# Nanobody variants against a RelE/ParE family toxin

The target was a type II toxin-antitoxin system RelE/ParE family toxin from Bacteroidota.

Target sequence: MEITVRKSFVKELQKLPSKIQQSVREILDELEQALDLESSGVDYKYMEGQKKGQNYYRIRVGGWRMGVEYKPPVDEQTAAAIVITILSRGDIYKKFPPK

Starting nanobody, numbered sequentially along the chain: EVQLVESGGGVVQPGGSLRLSCAASGFIFIIFAMYWYRQAAGIERELIASISFDGTTNYVDSVKGRFTISRDNSENTMYLQMNSLRAEDTGLYYCARDGGDVLDLSGASVSDMAYWGQGTLVTVSS

Predicted starting complex, target first:
């Protein structure tokens, strides 16, 4: 699928332990090779309490979570994800999705 | 799919300059380290310069002070500015990306690279 990242995610990633950065790169390579989120093999979960038309997920990376917006494949359009943030397990459920 | 495409190679006289480019696609360029390797005839590819995703650079001693690696994350492109070129700089120049698992860029080996470009030829001769 097509992956884009937000500047905030890049800045947050730079501050994390090297092992987490490595795991994120591996996960993003898996997502890019996958046809959809369901076939990617990543540990994902739909974020509760979001509005209609929003499609936010978190992806587990050890003690950290990547917040993504997912666009499933529709007709001829390839699936896409926007990586918005990476936060601790506790912080992701407080700060993501953005309101 | 991951693609790396080098350009900017050519024939130059000793003391001349060249700027190599590596256009990257098919991956999230701005979160990966990028590498320049060089291969002279009859020898293995050797690492010459690397740049981390935060912009930290590393060089081998033979090119230090003469070559400058840089990246433009908005254009998904890495560069190698080569100044004060010498005959021993002649070779095929490759850009590469690792598998995302290299911790020490200065210690990266050919086997740590997951993807390679086709190479661009640099010839330094009078």
């Amino acid at each position: 699928m097509e992956i884009t990242v937000r500047k905030s995610f890049v800045k947050e990633l730079q501050k994390l332990p090297s092992k987490i950065q490595q795991s994120v790169r591996e996960i993003l390579d898996e997502l890019e090779q996958a046809l959809d989120l369901e076939s990617s093999g990543v540990d994902y979960k739909y974020m509760e309490g979001q509005k209609k038309g929003q499609n936010y997920y978190r992806i587990r990376v050890g003690g950290w979570r990547m917040g993504v917006e997912y666009k499933p494949p529709v007709d001829e359009q390839t699936a896409a994800a926007i990586v918005i943030t990476i936060l601790s397990r506790g912080d992701i459920y407080k700060k993501f999705p953005p309101k | 799919e991951v693609q790396l495409v080098e350009s900017g190679g050519g024939v130059v006289q000793p003391g001349g300059s060249l700027r190599l480019s590596c256009a990257a696609s098919g991956f999230i360029f701005i979160i990966f380290a990028m590498y320049w390797y060089r291969q002279a005839a009859g020898i293995e590819r050797e690492l010459i310069a690397s740049i981390s995703f935060d912009g930290t650079t590393n060089y081998v001693d033979s090119v230090k002070g003469r070559f400058t690696i840089s990246r433009d994350n908005s254009e998904n492109t890495m560069y190698l500015q080569m100044n004060s070129l010498r005959a021993e700089d002649t070779g095929l120049y490759y850009c590469a990306r690792d598998g995302g698992d290299v911790l020490d860029l200065s210690g990266a080996s050919v086997s740590d690279m997951a993807y390679w470009g086709q190479g661009t030829l640099v010839t330094v001769s009078s």

All structures and binding effects described here came from computation rather than experiment.

## CDR1 against strand and helix

The first design carried the replacement Ile31Val in CDR1. The binder's Ile31 had rested against the target's helical Arg25 and Leu28, with a backbone hydrogen bond to Arg25. The replacement was predicted to strengthen binding, and this design became the running best. Val31 kept the hydrogen bond but packed against target Leu13, while binder Ile28 lost contact with target Glu32. The smaller branched side chain probably fitted more easily among these helical residues.

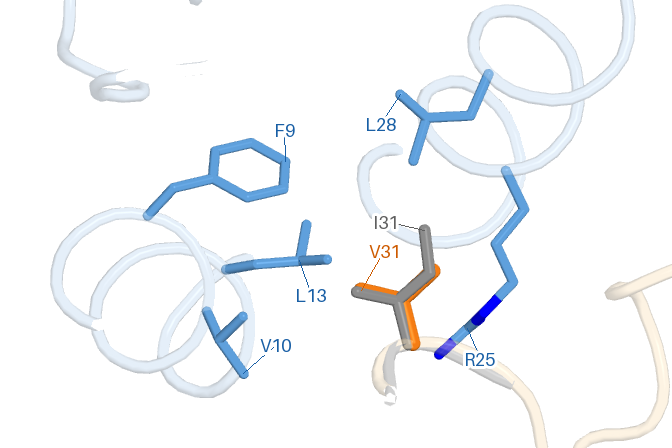
Ile31Val, with the old side chain in gray, the new one in orange, and target Phe9, Val10, Leu13, Arg25 and Leu28 in blue. Throughout, dashed lines are the polar contacts of just the one model drawn; the description keeps to bonds found in a majority of the models.

With Val31 retained, Ile28Asn changed a binder residue that lay against the target's strand residues Ile3 and Val5. This was expected to hurt badly. No reliable binding arrangement emerged, plausibly because a polar amide was a poor partner for those hydrophobic side chains.

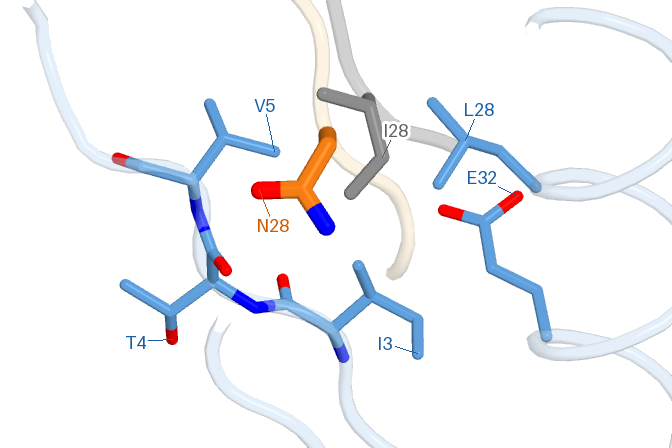
Ile28Asn beside target Ile3, Thr4, Val5, Leu28 and Glu32.

Phe32Tyr added a hydroxyl to the CDR1 ring that leaned on target Arg25. The prediction was weaker binding. Tyr32 kept that contact and hydrogen-bonded to target Asp29, and binder Val31 and Asp54 gained packing with target Leu28 and Gln14, respectively. However, binder Arg97 lost its salt bridge to Asp29, so the hydroxyl may have displaced a more valuable partner for that carboxylate.

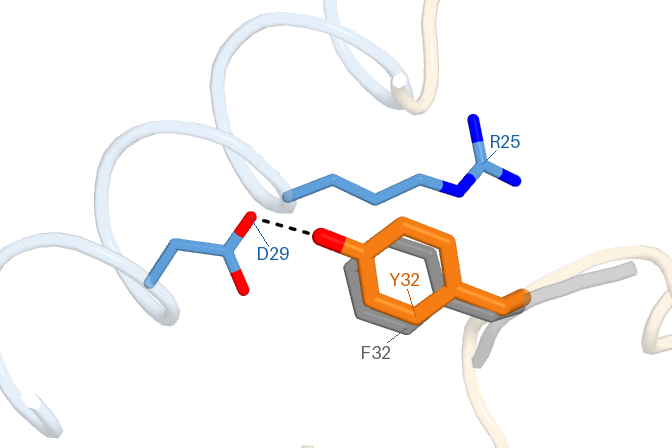
Phe32Tyr with target Arg25 and Asp29.

Phe32Gln exchanged the same ring on target Arg25 for a flexible amide. It too was expected to hurt. Gln32 found no lasting contact, and the nanobody sat differently on the target, suggesting that the flat ring had helped hold it in position.

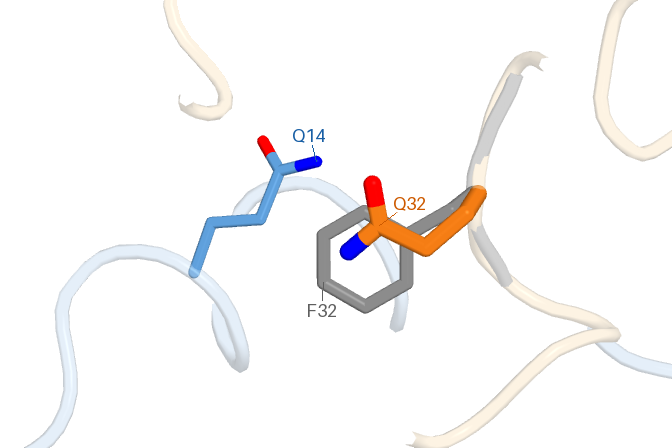
Phe32Gln with target Gln14, the old binder superimposed on the new pose.

## The rim of the interface

In CDR3, Leu103Met altered a residue that only grazed target Ser18 and Gln22. Binding was predicted to weaken. Met103 packed against Ser18, and binder Ile28 gained a backbone hydrogen bond to target Glu32, so the contacts did not explain the decline.

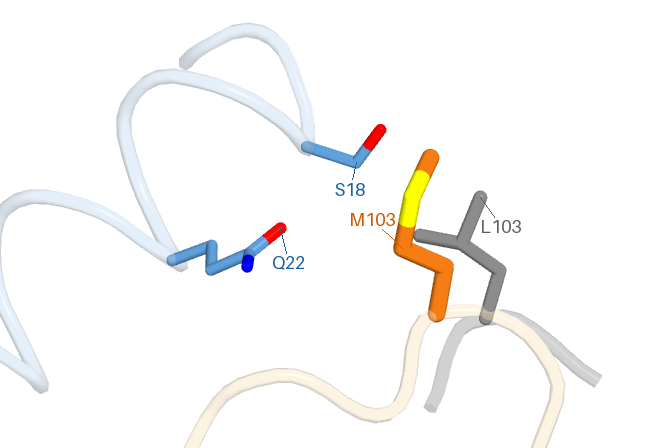
Leu103Met near target Ser18 and Gln22.

Phe27Lys put a positive charge in CDR1, where phenylalanine had brushed the target's acidic Asp29 and Glu32. Predicted binding was essentially unchanged, and the running best kept Phe27. Lys27 made only glancing contact with target Ile3, Thr4, Val5 and Glu32, while binder Ile28 traded target Val5 for Asp29 and Glu32. Neither side chain at position 27 seemed engaged enough to matter much.

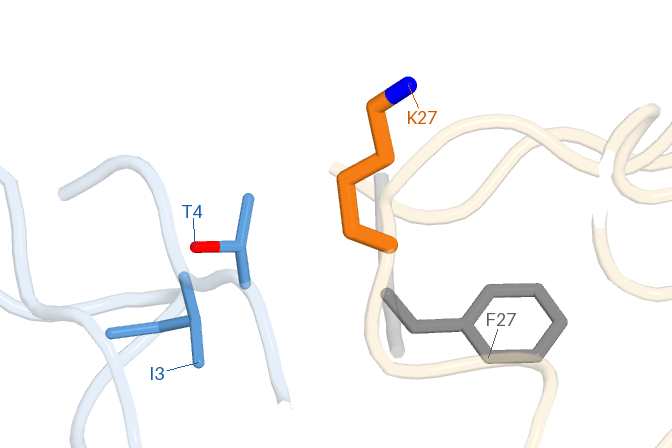
Phe27Lys with target Ile3 and Thr4, the old binder superimposed on the new pose.

Asp101Leu removed a charge from CDR3 at a residue in light contact with target Gln22. This replacement was expected to hurt. Leu101 merely skimmed target Gln22 and Glu26, polar neighbors that probably offered a hydrophobic side chain little shelter from water.

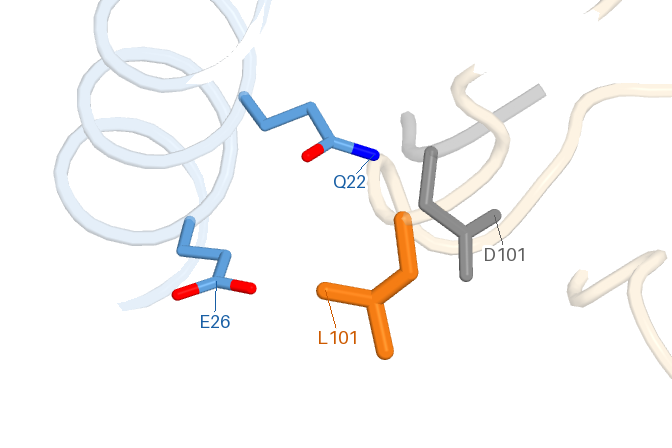
Asp101Leu near target Gln22 and Glu26.

## CDR1 on the helical surface

Ile30Val shortened the CDR1 side chain resting on target Val10. It was predicted to strengthen binding and joined Val31 in the running best. Val30 still met Val10, while binder Ile28 gained packing with target Glu32, binder Val31 reached target Leu28, and Gly100 in CDR3 formed a backbone hydrogen bond to target Arg25. Trimming one carbon may have let both loops settle more closely.

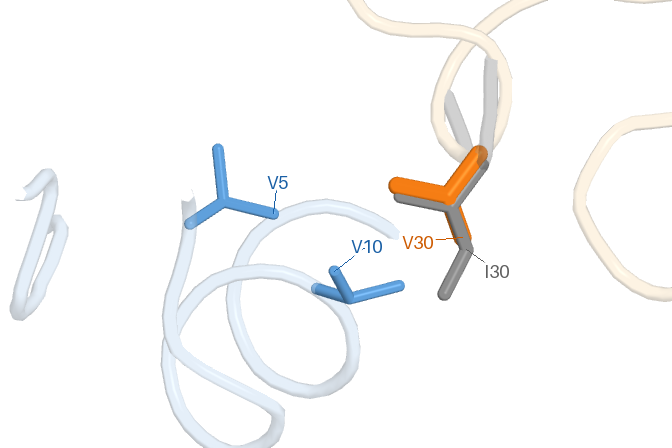
Ile30Val with target Val5 and Val10.

Val31Ala cut back the binder valine that now touched target Leu13 and Leu28 and hydrogen-bonded through its backbone to Arg25. Much weaker binding was predicted. The complex could not be modelled with confidence; alanine was probably too small to span the space between the leucines.

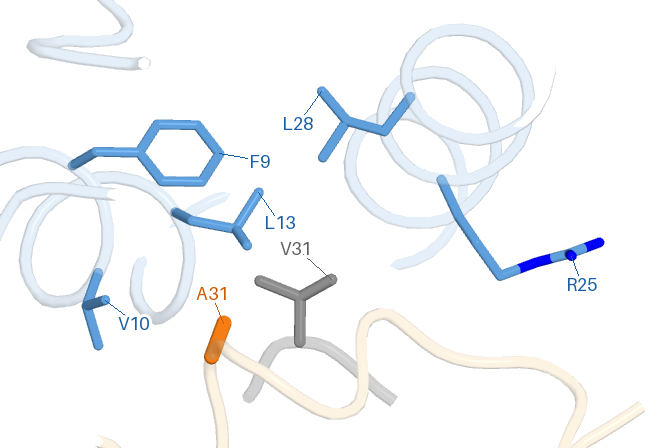
Val31Ala among target Phe9, Val10, Leu13, Arg25 and Leu28.

Val31Ile restored the starting residue in place of the valine between those target leucines. The reversal was expected to hurt, in agreement with the first design. Ile31 kept the backbone hydrogen bond to target Arg25 but packed against neither leucine, and the salt bridge from binder Arg97 to target Asp29 disappeared. The extra bulk apparently disturbed how the nanobody seated.

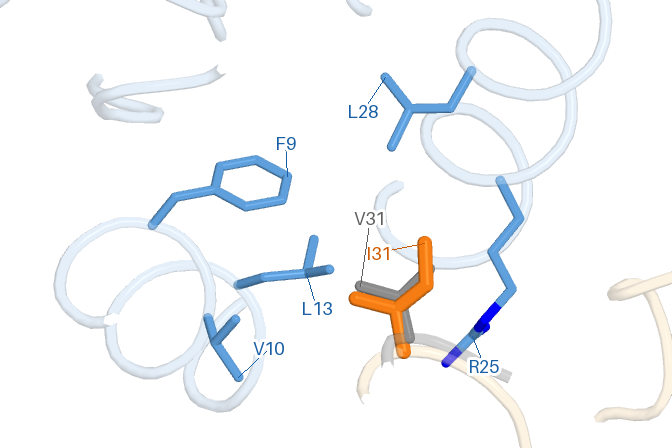
Val31Ile among target Phe9, Val10, Leu13, Arg25 and Leu28.

Val31Leu offered target Leu13 and Leu28 a longer partner than valine, branched farther from the backbone. This was predicted to weaken binding sharply, and it yielded no trustworthy structure of the complex. Since every residue tried here was nonpolar, size and shape most likely set valine apart.

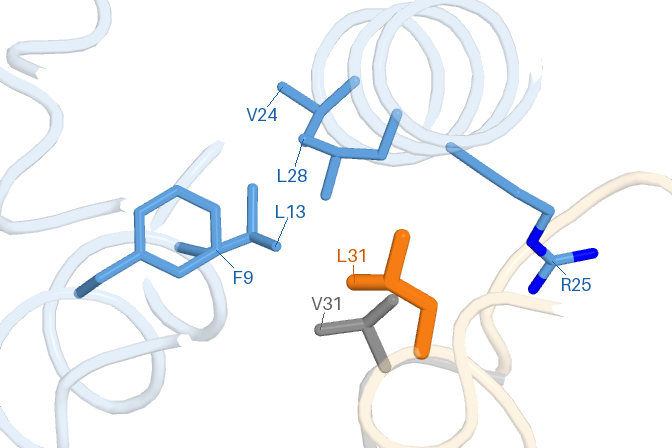
Val31Leu among target Phe9, Leu13, Val24, Arg25 and Leu28.

## The CDR2 edge and the strand patch

Asp54Leu replaced a CDR2 carboxylate that lay just within reach of target Gln14. Despite that slight contact, the replacement was expected to hurt severely. The nanobody's placement became uncertain, leaving no contacts to explain so large an effect.

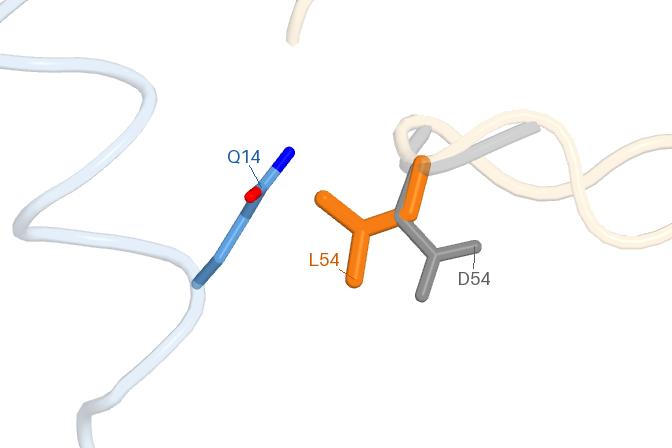
Asp54Leu with target Gln14, the variant superimposed on the earlier design's pose.

Back in CDR1, Ile28Val shortened a residue that packed against target Ile3, Val5, Leu28 and Glu32. Binding was predicted to strengthen greatly, and the running best now carried valines at 28, 30 and 31. Val28 kept the hydrophobic partners and gave up only Glu32. It probably matched the nonpolar patch with less crowding than isoleucine, while preserving the hydrophobic character that asparagine had lacked.

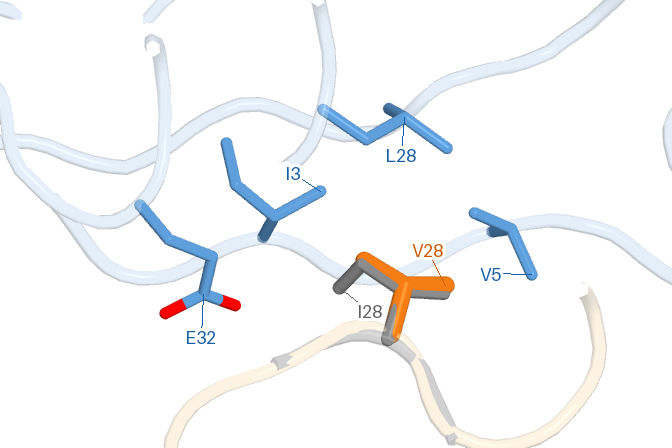
Ile28Val with target Ile3, Val5, Leu28 and Glu32.

Asp54Leu was then made in this new running best, where the aspartate still only grazed target Gln14. Again the prediction was far weaker binding. This time Leu54 could be seen packing against Gln14, while its binder neighbor Phe53 lost contact with target Val10. Aspartate may therefore have mattered indirectly, by supporting a loop shape that positioned the ring.

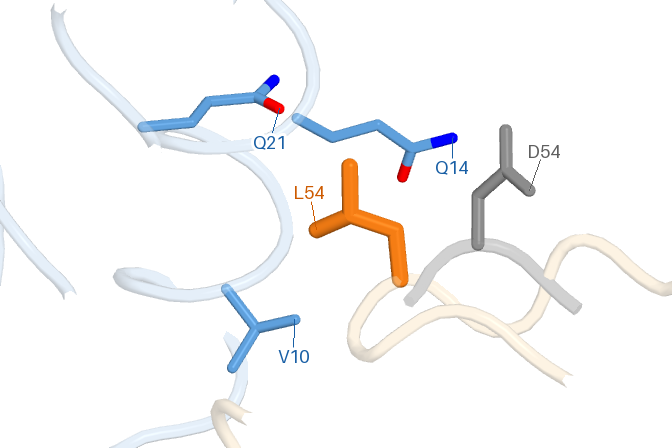
Asp54Leu with target Val10, Gln14 and Gln21.

## The aromatic contacts

Phe32Ser put a small polar side chain in place of the CDR1 ring lying on target Arg25. It was expected to hurt a great deal, and no dependable pose was found. Together with the glutamine and tyrosine designs, this suggested a need for a broad nonpolar face against the arginine, without an added hydroxyl near target Asp29.

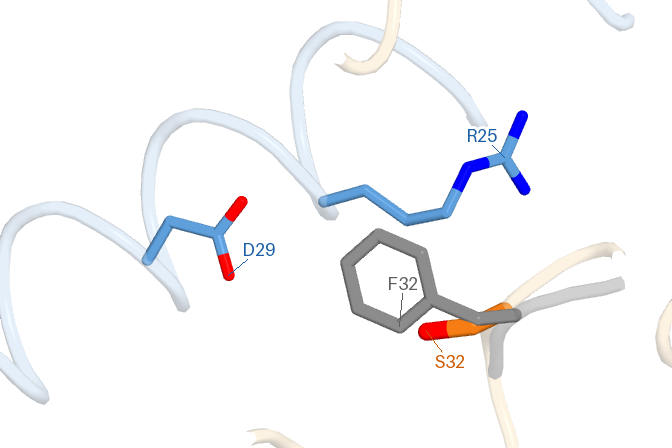
Phe32Ser with target Arg25 and Asp29.

Phe53Asp introduced a charge where the CDR2 ring had spread across target Val10, Leu13, Gln14 and Gln21. The replacement was predicted to weaken binding drastically. The nanobody could not be placed reliably, presumably because a short carboxylate left that surface uncovered and was costly to bury beside valine and leucine.

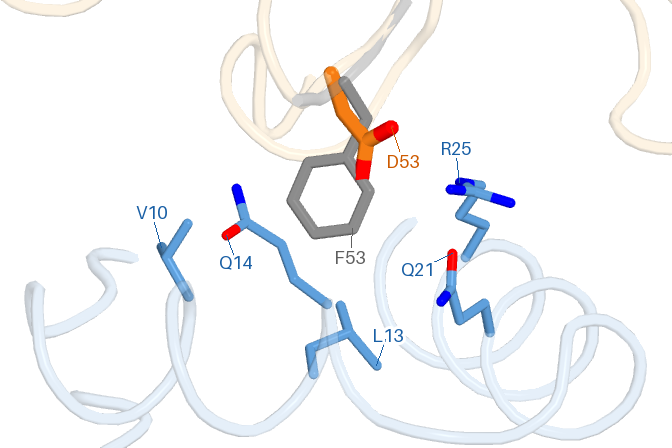
Phe53Asp with target Val10, Leu13, Gln14, Gln21 and Arg25, the variant superimposed on the earlier design's pose.

## The interface as a whole

The best design overall combined Ile28Val, Ile30Val and Ile31Val. It was predicted to bind far better than the starting nanobody, and its interface was modelled with confidence.

Final sequence: EVQLVESGGGVVQPGGSLRLSCAASGFVFVVFAMYWYRQAAGIERELIASISFDGTTNYVDSVKGRFTISRDNSENTMYLQMNSLRAEDTGLYYCARDGGDVLDLSGASVSDMAYWGQGTLVTVSS

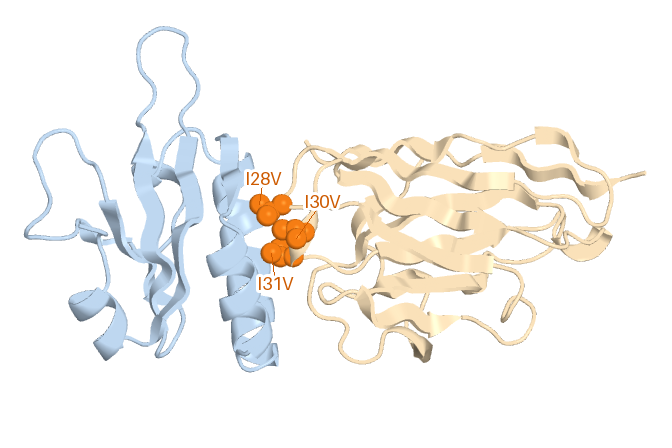
The final complex, with the target in pale blue, the binder in pale orange, and the side chains changed by Ile28Val, Ile30Val and Ile31Val as orange spheres.

The predictions favored compact, branched hydrophobic residues in CDR1: Val28 against target Ile3, Val5 and Leu28, Val30 against target Val10, and Val31 between target Leu13 and Leu28. Valine outperformed isoleucine at each position, and at 31 it also beat both alanine and leucine. Phenylalanine was preferred at binder position 32, on target Arg25, and at 53, across target Val10, Leu13, Gln14 and Gln21.

Polar contacts accompanied this packing in the favored design. Binder Val31 and Gly100 made backbone hydrogen bonds to target Arg25, binder Arg97 paired with target Asp29, and binder Asp101 rested on target Gln22. The predictions argued against polar replacements at binder positions 28, 32 and 53, leucine in place of Asp54 or Asp101, and methionine at 103, whereas position 27 tolerated lysine. On this target they favored a close fit that preserved neighboring interactions over a new contact gained at a neighbor's expense.